The target is dual specificity tyrosine-phosphorylation-regulated kinase 2-like, from lampreys (Petromyzontidae).

Target sequence: MAKELQGRASDERYGVIRVLDTFQFRGHNCLVVELLKRSLKDVVRKGSAGRIYPRRLREYTGAILDFLLYAKGRGVVHADIKPDNILLTADGKVRVNDFGCSFYLKYKTQTVGGTLPYMAPELLLGYRVTCAVDMWALGCTVAELATGKVLFNSQTYKDHLHRCIEMGSETPDDA

Starting nanobody, numbered sequentially like the target rather than by an antibody scheme: DVQLVESGGGLVQPGGSLRLSCAASESLLYYYRMAWYRQGPGEQRELVAVIINPRITEYADSVKGRFTISRDNAKNMVYLLMSNLRPEDTAVYYCNRNPDAPWGQGTQVTVSS

Predicted complex (target, then binder):
Amino acid sequence: MAKELQGRASDERYGVIRVLDTFQFRGHNCLVVELLKRSLKDVVRKGSAGRIYPRRLREYTGAILDFLLYAKGRGVVHADIKPDNILLTADGKVRVNDFGCSFYLKYKTQTVGGTLPYMAPELLLGYRVTCAVDMWALGCTVAELATGKVLFNSQTYKDHLHRCIEMGSETPDDA
Amino acid sequence: DVQLVESGGGLVQPGGSLRLSCAASESLLYYYRMAWYRQGPGEQRELVAVIINPRITEYADSVKGRFTISRDNAKNMVYLLMSNLRPEDTAVYYCNRNPDAPWGQGTQVTVSS
Repeated sequence: MAKELQGRASDERYGVIRVLDTFQFRGHNCLVVELLKRSLKDVVRKGSAGRIYPRRLREYTGAILDFLLYAKGRGVVHADIKPDNILLTADGKVRVNDFGCSFYLKYKTQTVGGTLPYMAPELLLGYRVTCAVDMWALGCTVAELATGKVLFNSQTYKDHLHRCIEMGSETPDDA
Repeated sequence: DVQLVESGGGLVQPGGSLRLSCAASESLLYYYRMAWYRQGPGEQRELVAVIINPRITEYADSVKGRFTISRDNAKNMVYLLMSNLRPEDTAVYYCNRNPDAPWGQGTQVTVSS
């Protein structure tokens, strides 16, 4: 998945983790990937501020959006966007990791997964998965990075669904 | 549209076990939520168990600890393992992704001595 998204060298701007080599060793398929420093979850947890301030957060959000637009254009759903899966390189560039839940909408090659606090409400209502689920998860991710706290720290799917619906009904655009 | 066929029901004594199966006509990979429902004689259909993924399941209080929902997306199957069955578990059991989607015929479970 990640290697398939990588494309040409100019596509590295879209924050796909770079696969440097592949090989078999003693019957196991192995990947060589670029060195990554830490996740955005770690930045928030280990940082003195406990959150990411607006200028830096805007930069990271933009990079993740570039990734999502690129992935959507190629028909790919990541399906597990969260702070733990957004990594930084040594020079501070954003990389989206963990394609274990990812799939092509056209070919359906991956399992159904994800992490409850970041799940879009339509998934819990039994509707078909679309690329929109990654945008919902990004919103939850940005809110968490901005505040240092999980936006929907839900314990059950019903609790999560209720919180998501209540949040949507309170949007400023309703005014 | 996904067509669902329930099977595995039957007559069983109290304390017995059954495994219900739900076969889907199309891939279940597009649908996170799958659930089992049941309808007893003269009763409304009620939710029994929900699975979102292997780590997120929920059960009606009346079946917690006795029933286990699972799914096999490669085989397009959803399962309900029922153990320590009681007469009040007697019902027609259905699987579905949500109440607004088309229902199958269900499978009858009868718990009786």

All structures and effects on binding are computed estimates, untested by experiment.

Does predicted binding go down when the binder's CDR2 takes Arg55 to Lys and Ile56 to Ser? Yes, it goes down. In the starting design, the first incumbent, Arg55 hydrogen-bonds to the backbone of target Gly114, and Ile56 rests against target Leu116 and Met119. The candidate has no reliable placement. Serine offers that greasy patch little, but either substitution could be responsible.

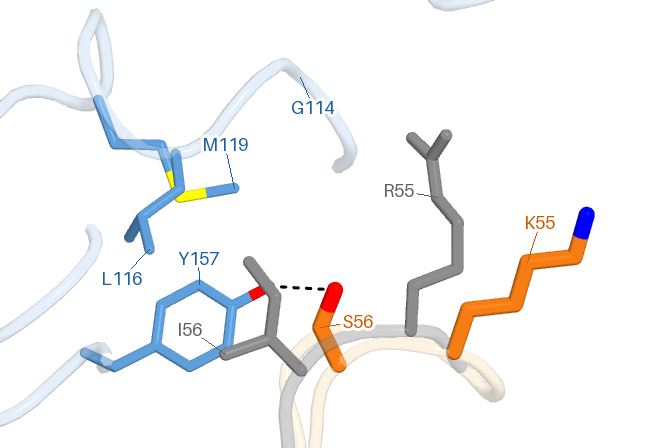
Arg55 to Lys and Ile56 to Ser near Gly114, Leu116 and Met119, with old side chains gray, new ones orange and target residues blue. Throughout, dashed lines are the polar contacts of just the one model drawn; the text follows the consensus of the predictions, so the two can differ.

How would you characterise the effect of Tyr32 to Ile with Glu58 to Tyr? Unfavourable: predicted binding suffers. Tyr32, in CDR1, lies against target Val112, Gly113, Met119, Leu123 and Val129, and hydrogen-bonds to the Gly113 backbone. Glu58, in CDR2, hydrogen-bonds to target Thr156 and the Tyr157 backbone. Both sets of contacts are disturbed at once, and the candidate's position is too uncertain to separate their effects.

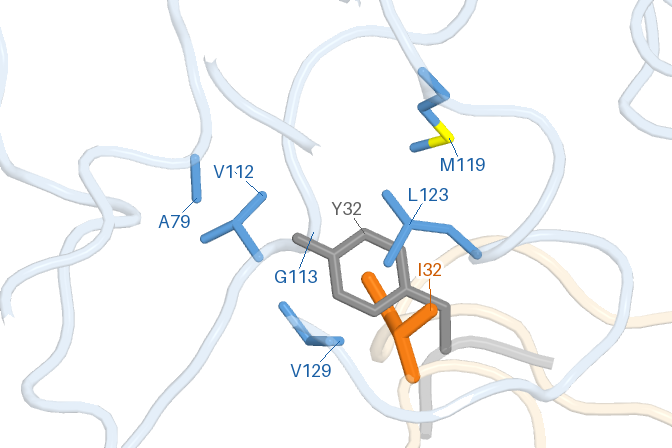
Tyr32 to Ile among target Val112, Gly113, Met119, Leu123 and Val129.

Would a candidate with Leu28 to Arg, Tyr32 to Leu and Val50 to Ala bind more weakly than the incumbent, or more strongly? Far more weakly, the prediction says. Leu28 in CDR1 only grazes target Val112, while Val50 in CDR2 meets target Tyr157. Shrinking residues 32 and 50 together may remove too much nonpolar contact, though no dependable complex emerges to show it.

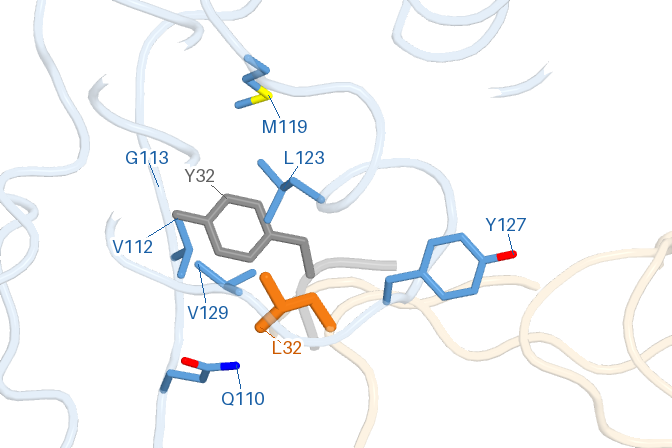
Tyr32 to Leu beside target Val112, Met119 and Leu123.

Gain, loss or no change from Arg33 to Gly? A large predicted loss. This CDR1 arginine lies along target Leu124, Leu125 and Gly126, and without it the binder finds no convincing position. Glycine removes the whole side chain and loosens the backbone, so lost contact and a floppier loop are both plausible causes.

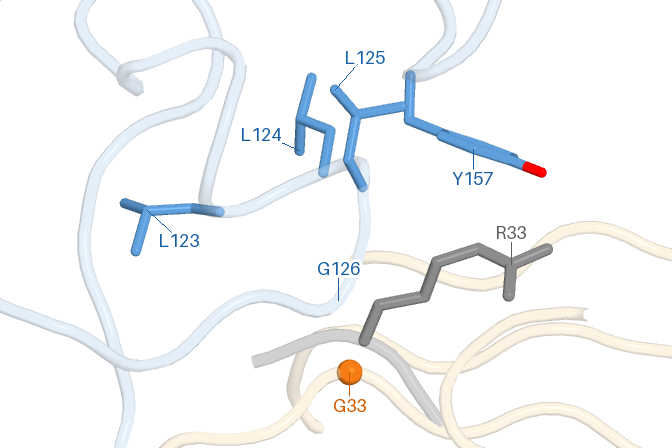
Arg33 to Gly, laid onto the earlier design's pose, near target Leu124, Leu125 and Gly126.

Is binding lower or higher after Tyr32 to Gln, Arg33 to Gln and Asn53 to Thr? Much lower, as modelled. The candidate puts a polar amide at the largely hydrophobic site of Tyr32, shortens residue 33, and replaces the CDR2 asparagine that hydrogen-bonds to the backbone of target Gly114. Any of these could contribute, and the new contacts cannot be read reliably.

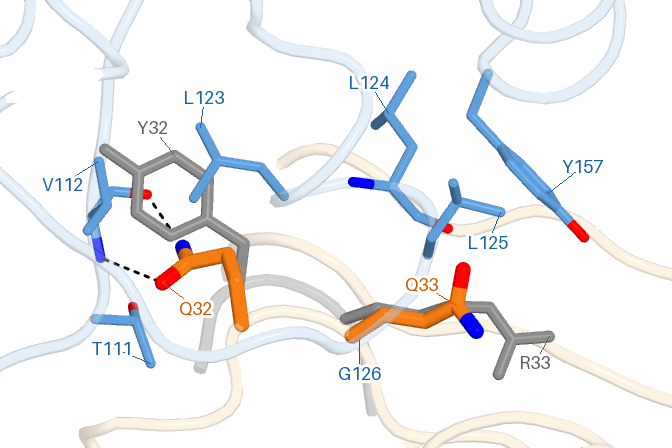
Tyr32 to Gln and Arg33 to Gln near target Val112, Leu123, Leu124 and Leu125.

After Val50 to Phe, does binding go down? No, it is predicted to stay about level, and the incumbent stays. Phenylalanine meets target Tyr157 as valine does, but the binder shifts. Its Tyr31 gains hydrogen bonds to the backbone of target Leu105 and Val129, while its Tyr30 loses the Leu105 bond and contact with target Arg128. The gains and losses appear to cancel.

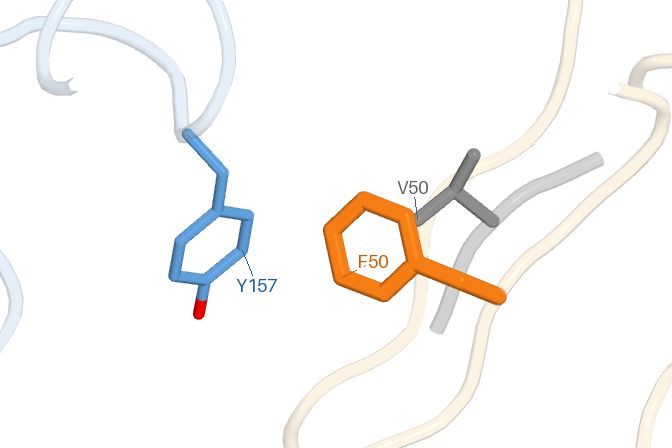
Val50 to Phe beside target Tyr157.

What is the effect of Ser27 to Asp with Arg33 to Leu? Unfavourable: computed binding suffers. Ser27 in CDR1 only brushes target Lys108, and no trustworthy complex shows whether aspartate pairs with that lysine. Leucine might seem suited to target Leu124 and Leu125, but it lacks arginine's reach and charge. That may matter, although the substitution is not tested alone.

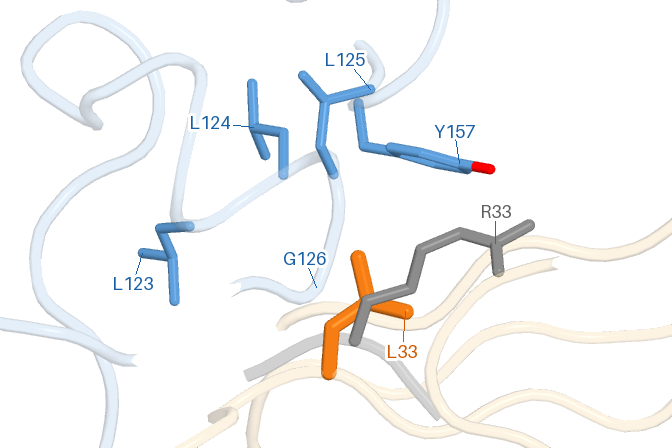
Arg33 to Leu near target Leu124, Leu125 and Gly126.

Would Tyr30 to Ser with Tyr32 to Leu bind more weakly or more strongly? More weakly is the expectation. Tyr30 in CDR1 hydrogen-bonds to the backbone of target Leu105, leans on Arg128 and pairs backbone to backbone with Val129. Serine keeps a hydroxyl but on a much shorter side chain. With both rings gone the binder's placement is uncertain, and neither substitution can be singled out.

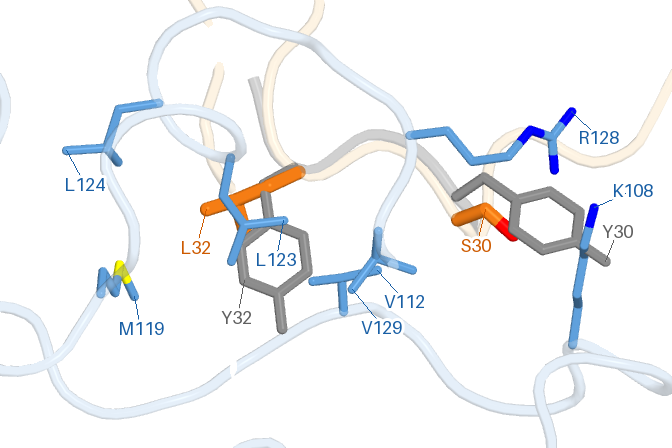
Tyr30 to Ser and Tyr32 to Leu near target Val112, Met119, Arg128 and Val129.

Gain, loss or no change from Ile56 to Phe? Essentially no predicted change, so the incumbent remains. The ring touches the same target Leu116 and Met119 as isoleucine, while binder Tyr31 loses contact with target Tyr127. This patch seems to accept a larger hydrophobic side chain without rewarding it.

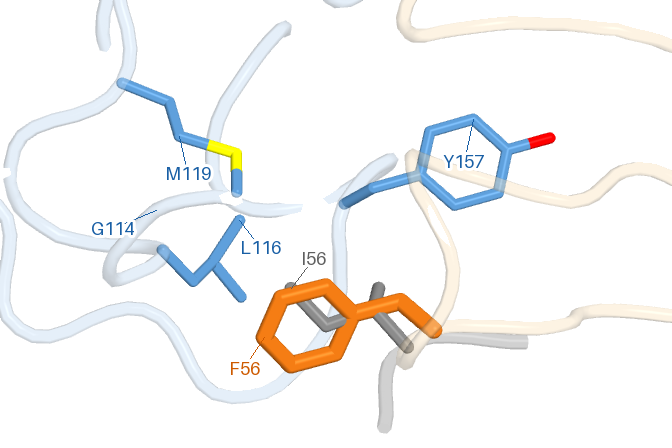
Ile56 to Phe beside target Leu116 and Met119.

Is binding lower or higher after Val50 to Ala, Arg55 to Leu and Glu58 to Lys? Lower, by prediction. Alanine offers target Tyr157 less surface, leucine's side chain cannot hydrogen-bond to target Gly114, and lysine reverses the charge beside target Thr156. These are all possible causes, but the model cannot place the candidate well enough to choose among them.

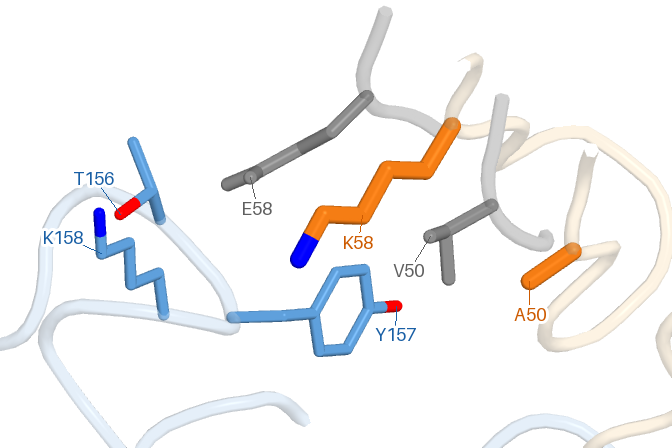
Glu58 to Lys and Val50 to Ala near target Thr156, Tyr157 and Lys158.

Does Tyr32 to Met bring binding down? No, predicted binding goes up instead, and this candidate becomes the incumbent. Methionine keeps target Val112, Met119 and Leu123 but gives up Gly113 and Val129. The binder shifts: its Glu26 forms a salt bridge with target Arg128, its Tyr30 settles against Val129, and its Ile56 reaches Tyr157, while its Val50 and Ile52 lose contacts. A flexible, unbranched side chain may fill the hydrophobic site while letting the loop sit better.

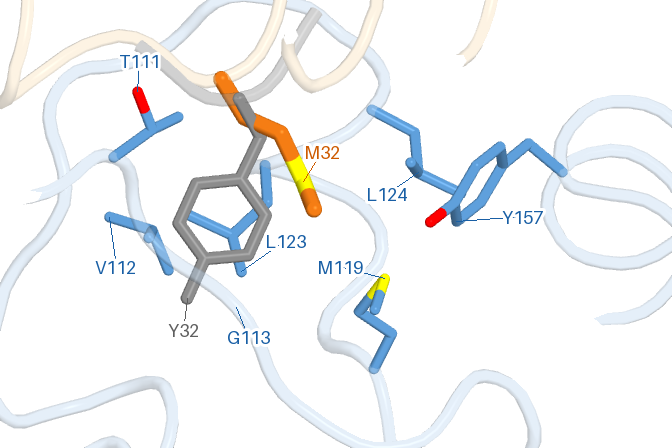
Tyr32 to Met among target Val112, Met119 and Leu123.

How would you characterise Tyr31 to Phe? Unfavourable: modelled binding suffers. This CDR1 tyrosine lies against target Tyr127 and Arg128. Only its hydroxyl is removed, yet the binder no longer has a dependable position. The hydroxyl makes no evident hydrogen bond to the target, so the contacts do not explain the result.

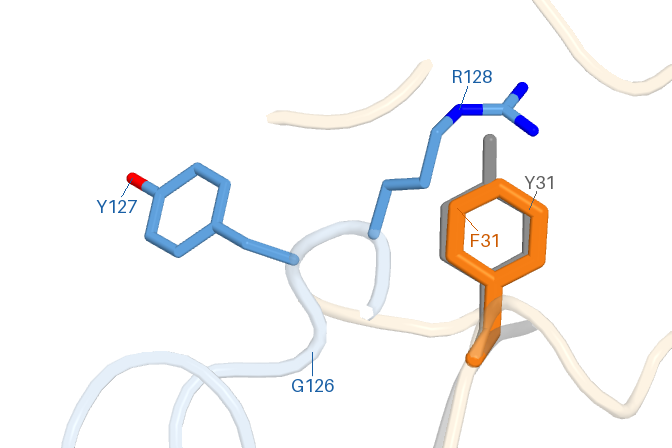
Tyr31 to Phe beside target Tyr127 and Arg128.

Would Leu29 to Thr with Pro54 to Asp bind more weakly than the incumbent, or more strongly? More strongly, the prediction suggests, and both are carried forward. Leu29 in CDR1 rests on target Lys108, Thr109 and Gln110. Threonine keeps the latter two and hydrogen-bonds to the Lys108 backbone. In CDR2, Pro54 touches target Thr111, whereas aspartate makes no lasting contact. A smaller residue 29 may suit this target loop, but the credit cannot be divided.

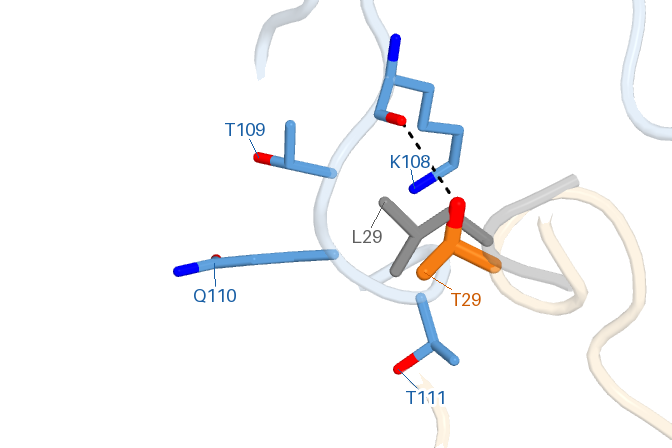
Leu29 to Thr along target Lys108, Thr109 and Gln110.

Gain, loss or no change from Thr29 to Ala? A predicted gain, giving a new incumbent. Alanine gives up the hydrogen bond but nestles against target Lys108, Thr109 and Gln110. Binder Tyr30 gains a hydrogen bond to the target Lys106 backbone, and binder Asn53 reaches target Thr111. A close fit appears to be worth more here than threonine's bond.

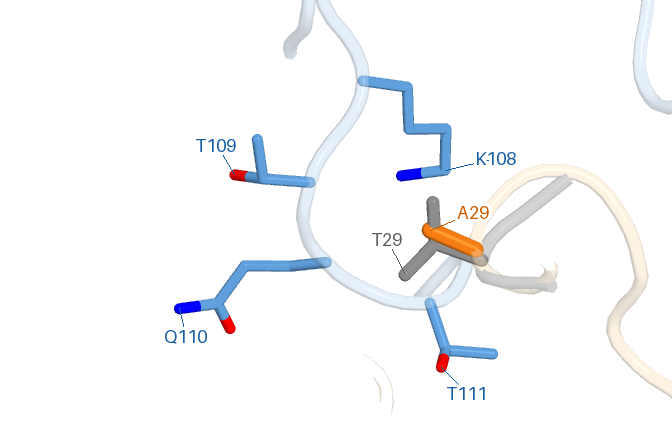
Thr29 to Ala along target Lys108, Thr109 and Gln110.

Is binding lower or higher after Ala29 to Ser? Lower in the model, so alanine stays. Serine still touches target Thr109 and Gln110, but loses Lys108 and makes no hydrogen bond to the target in return. Smallness alone seems insufficient, perhaps because an unpartnered hydroxyl is costly to bury.

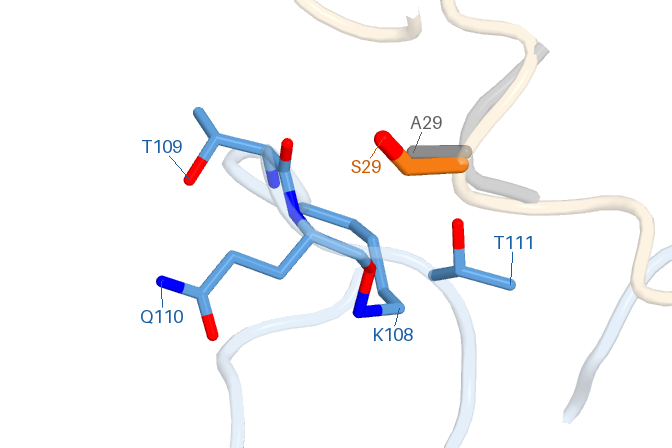
Ala29 to Ser along target Lys108, Thr109 and Gln110.

Does binding go down after Met32 to Phe, Arg55 to Gly and Ala101 to Ser? Yes, it is predicted to fall. Phenylalanine keeps target Met119 and Leu123 but trades Val112 for Leu124 and Tyr157. Residue 55 and CDR3 residue 101 have no stable target contact before or after. Binder Asn53 gains hydrogen bonds, but framework Asn73 loses its bond to target Thr111, and CDR3 Asn98 loses its bond to the target Leu125 backbone. The rigid ring may be responsible, though it is not isolated.

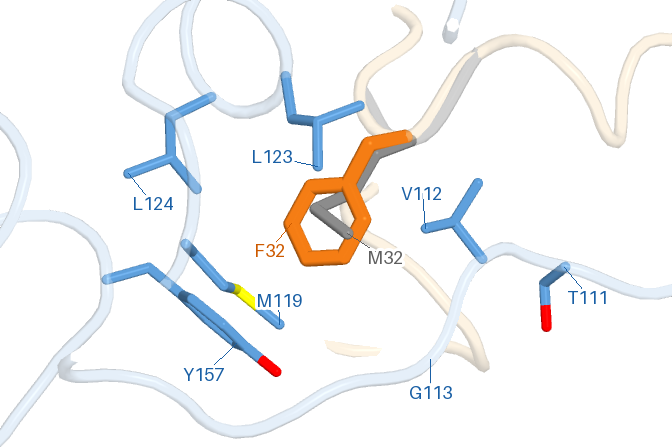
Met32 to Phe among target Val112, Met119, Leu123, Leu124 and Tyr157.

What is the combined effect of Arg55 to Glu, Thr57 to Val and Arg97 to His? Favourable: predicted binding improves, and all three enter the incumbent. Residues 55 and 57 start without stable target contacts, but Glu55 now lies against target Tyr157 and Val57 skims it. In CDR3, Arg97 merely touches target Gly126, whereas histidine hydrogen-bonds to its backbone, a bond that binder Asn98 gives up. Binder Met32 reaches Tyr157 as Ile56 leaves it, and binder Tyr30 and Asn53 gain bonds to the target backbone. The benefit belongs to the set as a whole.

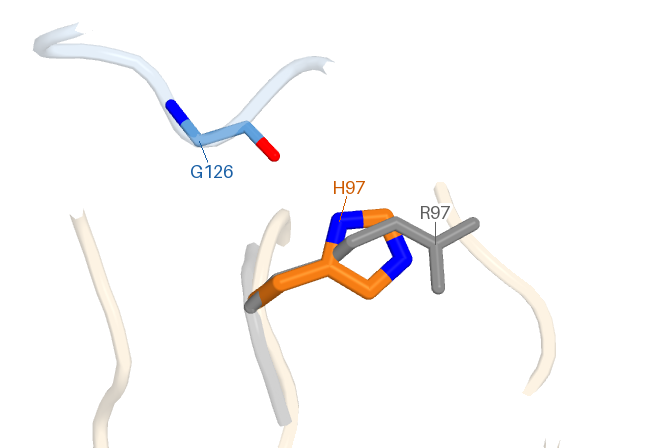
Arg97 to His beside target Gly126.

Would Asn98 to Trp bind more weakly than the incumbent, or more strongly? Far more weakly, by prediction. Asparagine touches target Tyr127 and hydrogen-bonds to the target Leu125 backbone. Tryptophan keeps the Tyr127 contact but loses the bond, suggesting that this site needs a compact polar group more than extra surface.

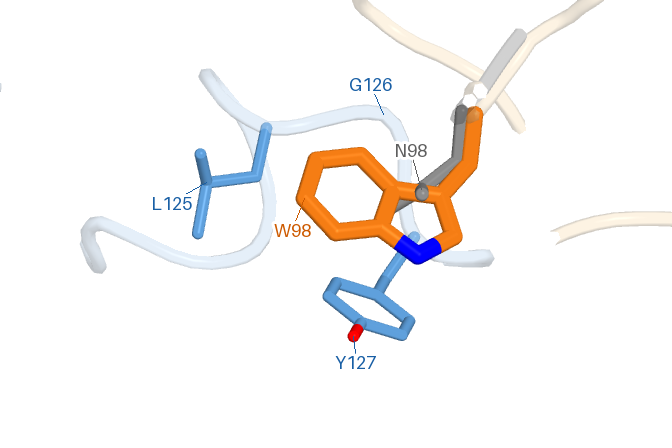
Asn98 to Trp near target Leu125, Gly126 and Tyr127.

The best design overall keeps Asn98 and differs from the start by Leu29 to Ala, Tyr32 to Met, Pro54 to Asp, Arg55 to Glu, Thr57 to Val and Arg97 to His. Its predicted binding is far better than the starting design's, and its interface is modelled with confidence.

Final sequence: DVQLVESGGGLVQPGGSLRLSCAASESLAYYMRMAWYRQGPGEQRELVAVIINDEIVEYADSVKGRFTISRDNAKNMVYLLMSNLRPEDTAVYYCNHNPDAPWGQGTQVTVSS

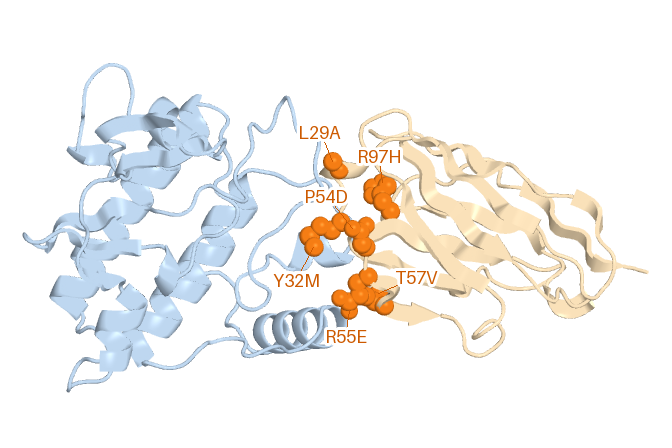
The whole final complex, with the target pale blue, the binder pale orange and side chains that differ from the start as orange spheres.

The predictions favour a binder whose CDR1 carries much of the interface. Position 29 does best as a small nonpolar alanine against target Lys108 to Gln110, and position 32 as a flexible methionine against target Val112, Met119, Leu123 and Tyr157. They favour keeping binder Tyr30 for its bonds to the target backbone, Tyr31 against target Tyr127 and Arg128, and the long Arg33 along target Leu124 to Gly126. Binder Glu26 adds a salt bridge to target Arg128.

Around this core, the favoured design sets binder Ile52, Asn53 and Glu55 against target Tyr157, and binder Asn73 hydrogen-bonds to target Thr111. Polar side chains at binder His97 and Asn98 meet the backbone of target Gly126 and Leu125, although His97 and Glu55 are supported only as part of a group.

The predictions argue most strongly against glycine at binder position 33 and tryptophan at 98, and also against phenylalanine at 31 and serine at 29. Extra aromatic bulk at 50 or 56 brings no predicted benefit in the starting design.